Antibody Fv design against a Lactiplantibacillus cation transporter dimerization domain

The binder covers a patch on the cation transporter dimerization domain-containing protein from Lactiplantibacillus. The patch consists of a loop, the helix that follows it, and a neighbouring loop that leads into a strand. All structures and outcomes described here are model predictions, and none comes from an experiment.

Target sequence: MQLINYSDPKVEKNYINTIQQIDGVNQVNAIDVQYSGSLVALSLVIAVSPRMTVAASFQLSERIEQVMRNQYGIIDTKVMFMPQT

Starting Fv: VH: QVQLVQSGAEVKKPGASVKVSCRASGYTFTDHPISWVRQAPGQGLEWMGWIEPGSGRTDYSQKLQGRVTMTTDTSTNTVYMELRTLQSDDTAVYYCAREVGVTGGYDDDYTIDVWGQGTTVTVSS VL: DVVMTQSPLSLPVTLGQPASISCRSSQSLLSNGGKYSLNWFQQGPGQSPRRLIYKVSKRSSGVPDRFSGSGSGTDFTLKISRVEAEDVGVYYCMQMVGSSTTFGGGTKVEIK

Backbone model:
């Protein structure tokens, strides 16, 4: 199975809008959507409050994964955090 | 019961440094950043900076950048604030204070809910 | 940086009468979460500050209901419906939007 690195800008915009409504997410700074057949894998760079602890950011990543699973059926979401400047 | 207990009063000469400790208890130390705030005699509150205990990440006020260093010891649940090159206008009460998210957990907005008792630092010749 | 301006600087009040303290910010305090990061603290003589109000209008545990907070945008108010003797001290507003933290200059409340 080959991964196809094609993304629909409308689909990416929908994902970004959904994620940016989650409490604690200040901005989606980067999104990469990879397809393998019908499977979707997300990689995200998320801006958060500089005051957010590492422990809280881990809990936020689990919340993002849950939201994307529930709304879009996406089970492979990876999140990297950075402080918003 | 959440508590922040600070080290005792200090008298320093101009040019010296001071290191104030703040020991936390009653909560998980690495879950909350600690702010430092000072108050000169008869004056208002001035924010100095904050530190995240688990990561050691810091952010300092522009006024104090280069003169202040904050550190932690997670084995003793203690935050330290060091202010270098002291002058007489650094005479103040220095407070540590616990930051929390306004709705708990991961949040966009933060507040201060608990203050230490304060540490008086006097800088005089 | 965000400048917080309180008025009045000194507020002599008569026991049992209302008091009102204003806090104005140099820019909107609205966060990405749609909340205002505006807090009020009281500092009694010789004491550490204690939080009265957070999130504009939420009272901290143990704070009497004679204290109320309101406001939006750049204009915020702390009200004491009936001032009591223990209310003397200095009141500070504070904002914590993003990485910024600034206090107002303080309002000294005293009984006349």
């Amino acid at each position: 199975m080959q991964l196809i690195n094609y993304s629909d800008p409308k689909v990416e915009k929908n994902y970004i809008n959904t994620i940016q409504q989650i409490d604690g997410v200040n901005q989606v700074n980067a999104i990469d959507v990879q397809y393998s057949g019908s499977l979707v894998a997300l990689s995200l760079v998320i801006a958060v409050s500089p005051r957010m602890t590492v422990a809280a950011s881990f809990q936020l990543s689990e919340r993002i994964e849950q939201v994307m699973r529930n709304q879009y059926g996406i089970i492979d979401t990876k999140v990297m955090f950075m402080p918003q400047t | 019961q959440v508590q922040l207990v600070q080290s005792g009063a200090e008298v320093k000469k101009p040019g010296a440094s001071v290191k104030v400790s703040c020991r936390a208890s009653g909560y998980t130390f690495t879950d909350h950043p600690i702010s430092w705030v000072r108050q000169a005699p008869g004056q208002g509150l001035e924010w100095m900076g904050w530190i995240e205990p688990g990561s050691g990440r810091t952010d300092y006020s522009q006024k104090l950048q280069g003169r202040v260093t904050m550190t932690t010891d997670t084995s003793t649940n203690t935050v330290y604030m060091e202010l270098r090159t002291l002058q007489s206008d650094d005479t103040a009460v220095y407070y540590c204070a616990r930051e929390v998210g306004v709705t708990g957990g991961y949040d966009d907005d933060y507040t201060i809910d608990v203050w230490g008792q304060g540490t008086t630092v006097t800088v005089s010749s | 940086d965000v400048v917080m301006t309180q008025s009045p600087l000194s507020l002599p009040v008569t026991l049992g009468q209302p008091a009102s303290i204003s806090c104005r910010s140099s820019q909107s305090l609205l966060s990405n979460g749609g909340k205002y990061s505006l807090n009020w603290f009281q500092q009694g003589p010789g004491q550490s500050p204690r939080r009265l109000i957070y999130k504009v209008s939420k009272r901290s545990s143990g704070v009497p209901d004679r204290f109320s907070g309101s406001g939006s945008g750049t204009d915020f108010t702390l009200k004491i419906s009936r001032v009591e003797a223990e209310d003397v001290g200095v009141y500070y507003c504070m904002q914590m939007v993003g990485s910024s933290t600034t206090f107002g200059g303080g309002t000294k409340v005293e009984i006349k």

Binder residues are marked HC (heavy chain) or LC (light chain), and residues without a chain label belong to the target. Numbering runs sequentially along each chain and follows no antibody scheme.

At the start, the target loop from S49 to T53 lies between the two antibody chains, with R51 surrounded by residues from both. HC CDR-H3 reaches across to the helix that begins at V54 and to the loop containing D23 and G24. Each step mutates the current lead, initially the starting Fv, and is compared with it.

Step 1. LC S99W performs about level with the current lead in silico. The serine, in CDR-L3, packs against P50. Tryptophan keeps that contact, extends to P83 and hydrogen bonds to the backbone of Q84. There is evidently room for a large ring here, but the added contacts bring no clear benefit, and the serine stays.

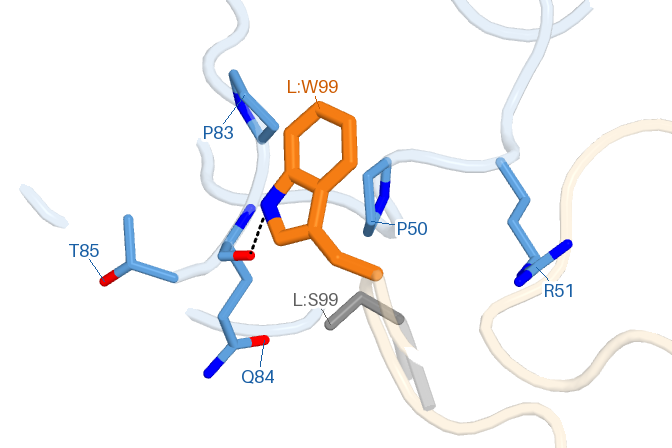
LC S99W near target P50, R51, P83, Q84 and T85, with the old side chain in gray, the new one in orange and target residues in blue. In every panel, a dashed line is a polar contact in that particular model; a bond that most other predictions lack is treated as absent in the text.

Step 2. With LC M96E, the design underperforms the current lead by a wide margin in silico. The CDR-L3 methionine lies against R51, whereas the glutamate variant cannot be placed reliably on the target. An acid beside an arginine looks attractive, but R51 already forms a salt bridge with HC E99. A second carboxylate may be costly to bury and a poor substitute for nonpolar packing, so methionine is kept.

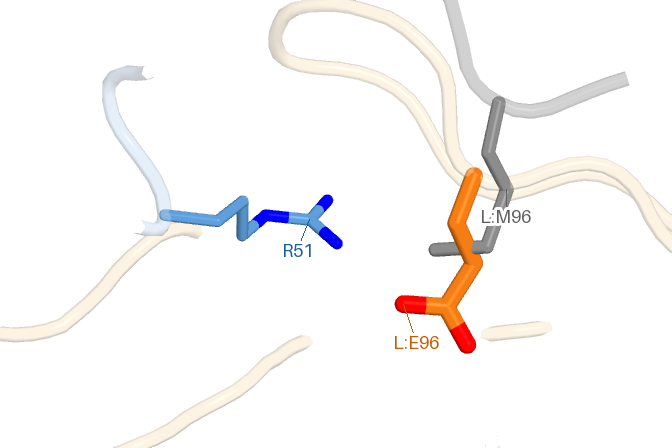
LC M96E shown with target R51.

Step 3. HC D31S neither outperforms nor underperforms in silico. The CDR-H1 aspartate only grazes T53 and A55, and serine only grazes T53. This side chain and its charge appear to contribute little, and the current lead is unchanged.

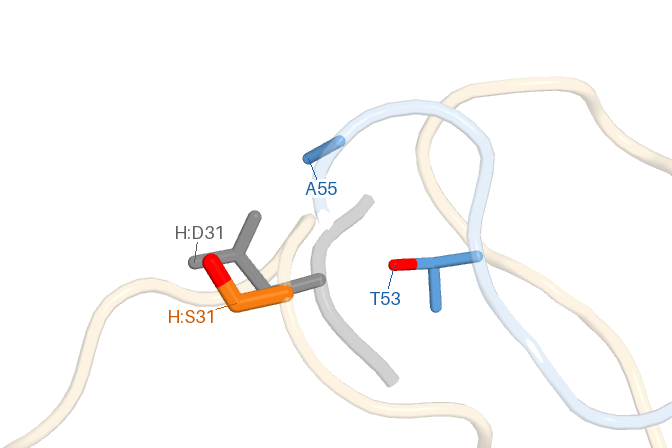
HC D31S beside target T53 and A55.

Step 4. The pair HC D108K/LC M96Y underperforms severely in silico and is dropped. In the current lead, HC D108 in CDR-H3 rests on G24 and LC M96 on R51, but the variant has no dependable binding mode. Lysine reverses a charge near the target loop, while tyrosine puts a rigid, polar ring next to R51. Either could be disruptive, and this step cannot separate them.

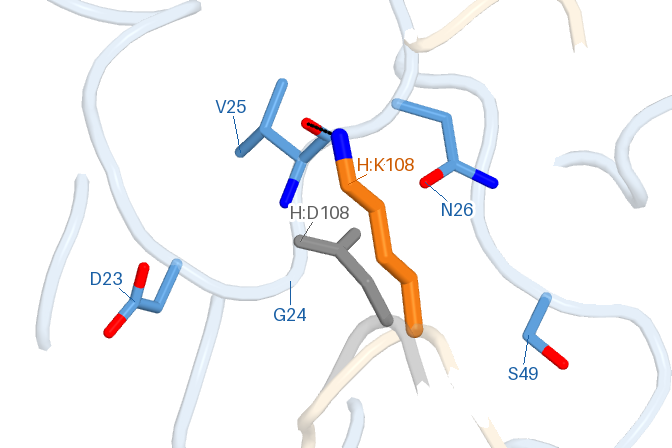
HC D108K with target D23, G24, V25, N26 and S49.

Step 5. HC P33A/HC Y110W also falls far short, underperforming the current lead in silico. The CDR-H1 proline packs against T53, and the CDR-H3 tyrosine covers S49 and R51. After the change, the position of the Fv on the target is uncertain. Alanine offers T53 less surface and tryptophan may crowd the loop, although neither explanation is tested alone. Both original residues remain.

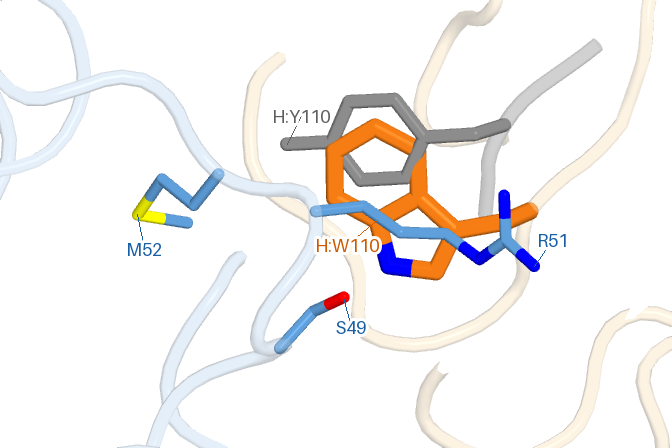
HC Y110W next to target S49, R51 and M52.

Step 6. Combining HC R57I/HC Y110P gives a design that heavily underperforms in silico. HC R57, in CDR-H2, hydrogen bonds to the backbone of P50 and M52, which an isoleucine side chain cannot do. Proline removes the aromatic ring over S49 and R51 and may also bend CDR-H3. No convincing complex emerges, perhaps because two supports for the same target loop go at once, and the pair is discarded.

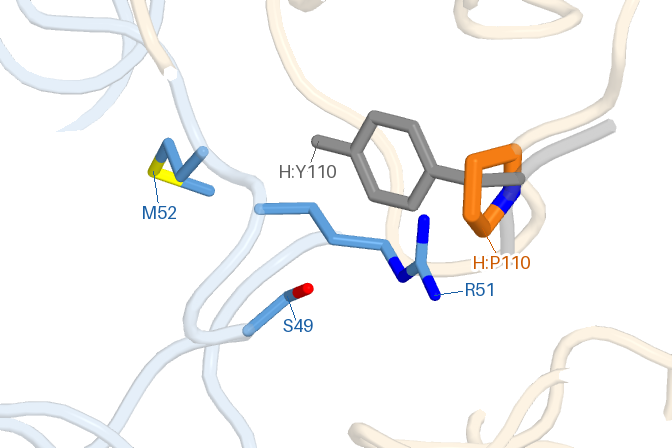
HC Y110P with target S49, R51 and M52.

Step 7. HC E52D/HC S55G outperforms in silico and becomes the current lead. Like the glutamate it replaces, HC D52 packs against T53 and hydrogen bonds to the backbone of V54. HC position 55, also in CDR-H2, has only marginal contact with V54 before and after. The gains lie elsewhere: the backbones of HC T30 and HC D31 now hydrogen bond to T53, and LC N32 packs against Q84. A shorter acid and a more flexible turn may let the heavy chain settle closer, but the credit belongs to the pair.

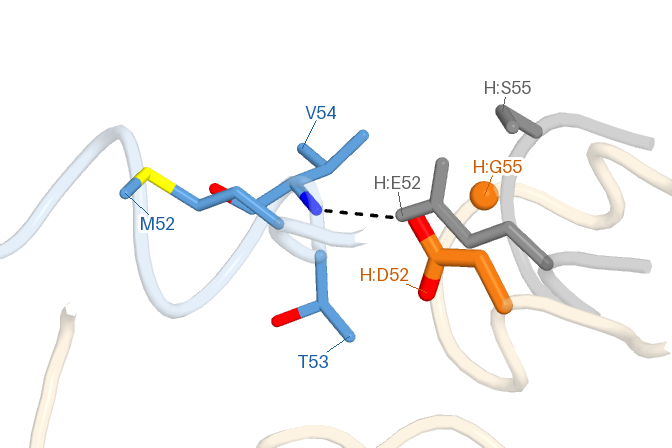
HC E52D/HC S55G alongside target M52, T53 and V54.

Step 8. On its own, HC R57F underperforms the current lead drastically in silico. The arginine now hydrogen bonds to the backbone of P50, and the phenylalanine variant yields no trustworthy placement. A backbone carbonyl needs a donor, which a phenyl ring lacks. This single mutation suggests that the long, polar side chain helps hold the loop, and arginine is retained.

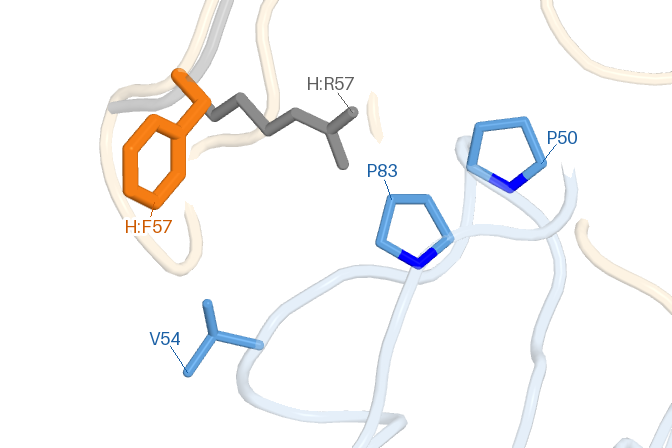
HC R57F, with the variant laid onto the earlier design's pose, near target P50, V54 and P83.

Step 9. HC R57W underperforms in silico and is not kept. The hydrogen bond to the P50 backbone disappears, and the indole merely brushes V54. The setback is smaller than with phenylalanine, a difference the contacts do not explain. Neither ring appears able to stand in for the donor groups of arginine.

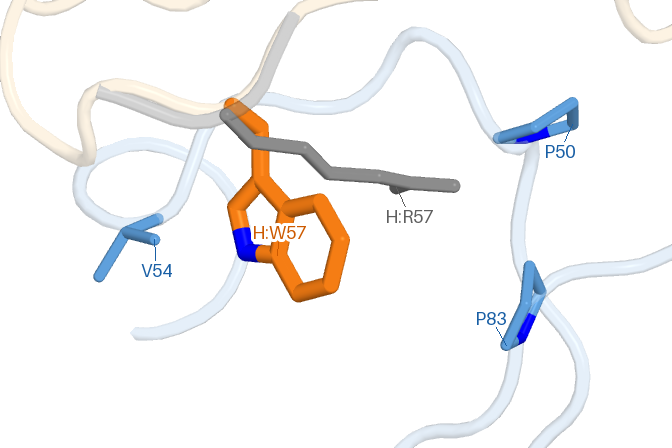
HC R57W with target P50, V54 and P83.

Step 10. The variant HC P33L/HC D108S outperforms the current lead in silico and replaces it. Where proline packed only against T53, leucine reaches R51 as well. HC D108, which in the preceding lead packs against N26, gives way to a serine that hydrogen bonds to it. In exchange, HC T30 and HC D31 lose their backbone hydrogen bonds to T53, and HC W50 no longer packs against R51. Fuller nonpolar packing and a small, neutral partner for N26 plausibly outweigh those losses, though their separate shares are unknown.

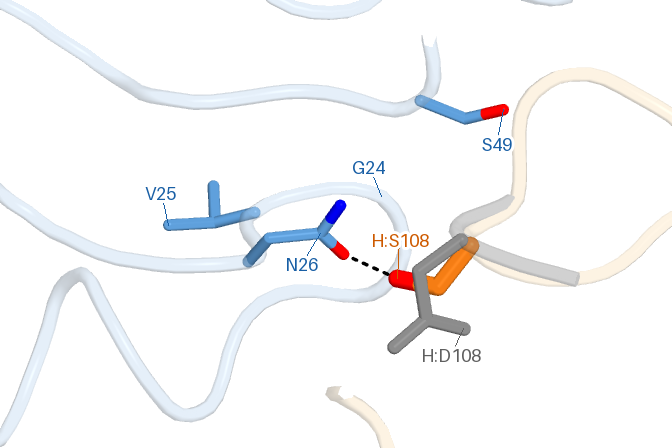
HC D108S beside target G24, V25, N26 and S49.

Step 11. In silico, HC H32Y/LC T101Y underperforms by a large margin. The CDR-H1 histidine hardly contacts T53, while the CDR-L3 threonine hydrogen bonds to R51. The variant does not settle into a reliable complex. Tyrosine has a hydroxyl too, but holds it much farther from the backbone, so crowding around R51 is a reasonable guess. The heavy-chain mutation could also be responsible, and neither is adopted.

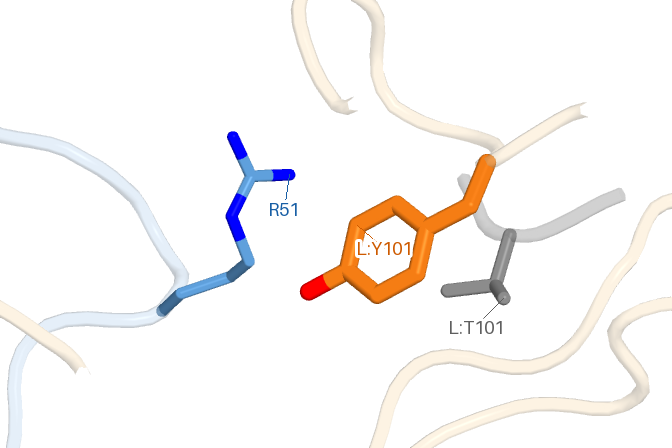
LC T101Y shown with target R51.

Step 12. HC L33D/HC E99Y sharply underperforms the current lead in silico. Leucine packs against R51 and T53, and HC E99 in CDR-H3 supplies the salt bridge to R51. With both replaced, the binding mode is unresolved. The pair trades a nonpolar contact for a charge and the existing charge partner for a bulky ring. Simply having an acid somewhere near R51 seems insufficient, and the current lead stands.

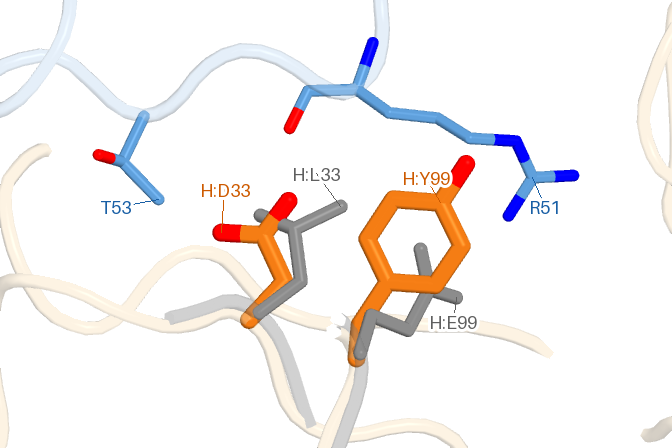
HC L33D/HC E99Y, with the variant laid onto the earlier design's pose, near target R51 and T53.

Step 13. LC M96F underperforms in silico, so methionine stays. Phenylalanine still packs against R51, and the contacts alone do not account for the decline. Together with the glutamate and tyrosine variants, the result suggests that this site suits a flexible, uncharged side chain that can mould itself to the arginine.

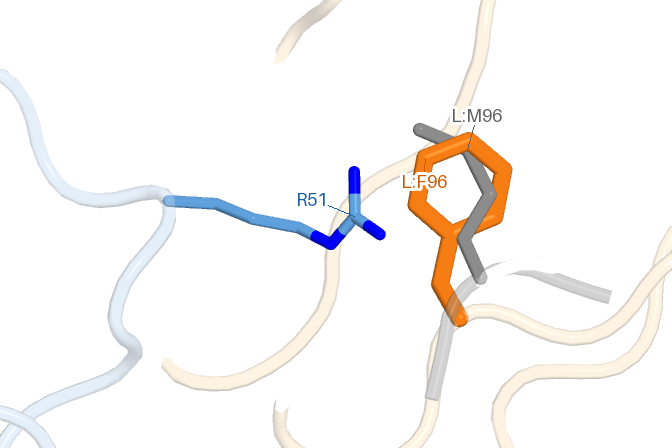
LC M96F next to target R51.

Step 14. With HC D52S/HC Y106H, the design underperforms badly in silico and is set aside. Serine loses the hydrogen bond to the V54 backbone and keeps only a faint contact with T53. HC Y106, in CDR-H3, had packed against D23, M52, A56, Q59, L60 and R63. The histidine sits elsewhere, packing against Q21 and hydrogen bonding to the backbone of Q20. HC L33 also leaves T53, and HC S108 loses its bond to N26. The Fv seems to shift when both the acid and the larger ring are removed, but the blame cannot be divided.

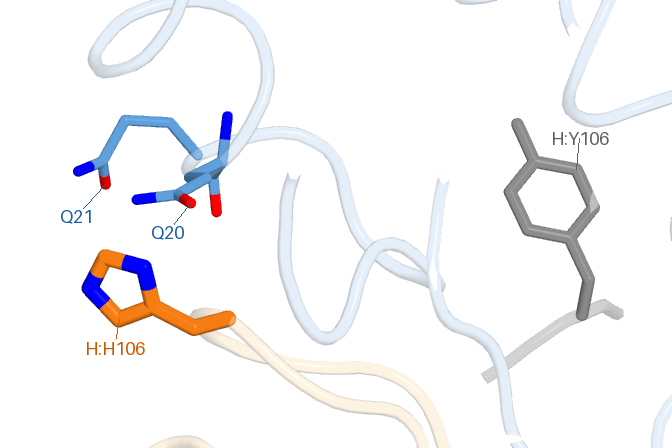
HC Y106H, with the old binder laid onto the new pose, near target Q20 and Q21.

Step 15. HC G105L outperforms in silico and is carried forward. The CDR-H3 glycine has no consistent contact with the target, whereas leucine packs against A56 and Q59 on the helix. The backbone hydrogen bonds from HC T30 and HC D31 to T53 also return. Leucine probably helps by covering the alanine methyl group and the aliphatic part of the glutamine, which may in turn steady the heavy chain.

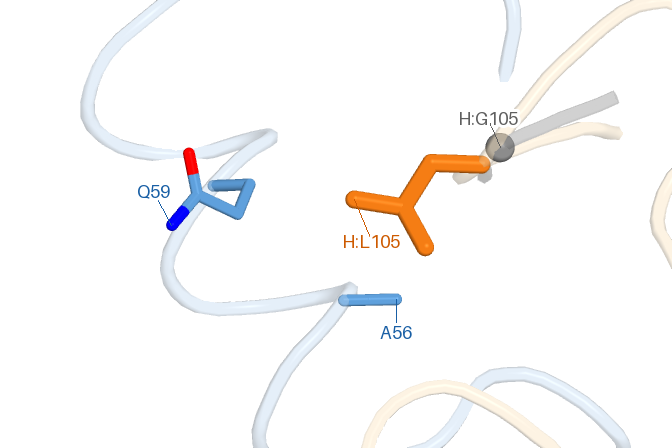
HC G105L against target A56 and Q59.

The best design overall carries HC P33L/E52D/S55G/G105L/D108S with an unchanged light chain. It greatly outperforms the starting Fv in silico, and its interface is predicted with confidence.

Final Fv: VH: QVQLVQSGAEVKKPGASVKVSCRASGYTFTDHLISWVRQAPGQGLEWMGWIDPGGGRTDYSQKLQGRVTMTTDTSTNTVYMELRTLQSDDTAVYYCAREVGVTGLYDSDYTIDVWGQGTTVTVSS VL: DVVMTQSPLSLPVTLGQPASISCRSSQSLLSNGGKYSLNWFQQGPGQSPRRLIYKVSKRSSGVPDRFSGSGSGTDFTLKISRVEAEDVGVYYCMQMVGSSTTFGGGTKVEIK

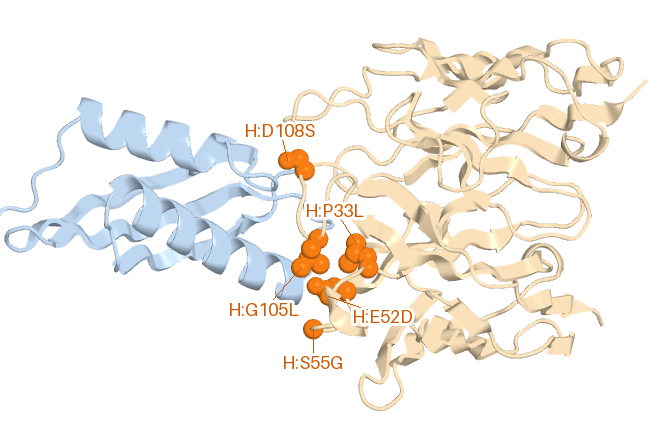
The whole final complex, with the target in pale blue, the binder in pale orange and the side chains that differ from the start as orange spheres.

The predictions favor a binder that encloses target R51 with complementary side chains. HC E99 provides the salt bridge, while HC L33, HC Y110 and the flexible LC M96 provide packing. Hydrogen bonds come from LC T101 and the backbone of LC G98, LC S99 and LC S100. The surrounding target backbone appears to need polar partners: a long donor at HC R57 for P50 and M52, and a short acid at HC D52 for V54. T53 is met by the CDR-H1 backbone.

On the helix, the predictions favor leucine at HC 105 against A56 and Q59, next to the broad aromatic contact of HC Y106. A small hydroxyl at HC 108 suits N26, although it is tested only alongside HC P33L. The clearest changes to avoid are aromatic rings at HC 57 and an acid or a rigid ring at LC 96. Replacing HC E99, HC Y106, HC Y110 or LC T101 also looks risky, on evidence from paired mutations only. The substitutions tried at HC 31 and LC 99 are tolerated but bring no predicted gain.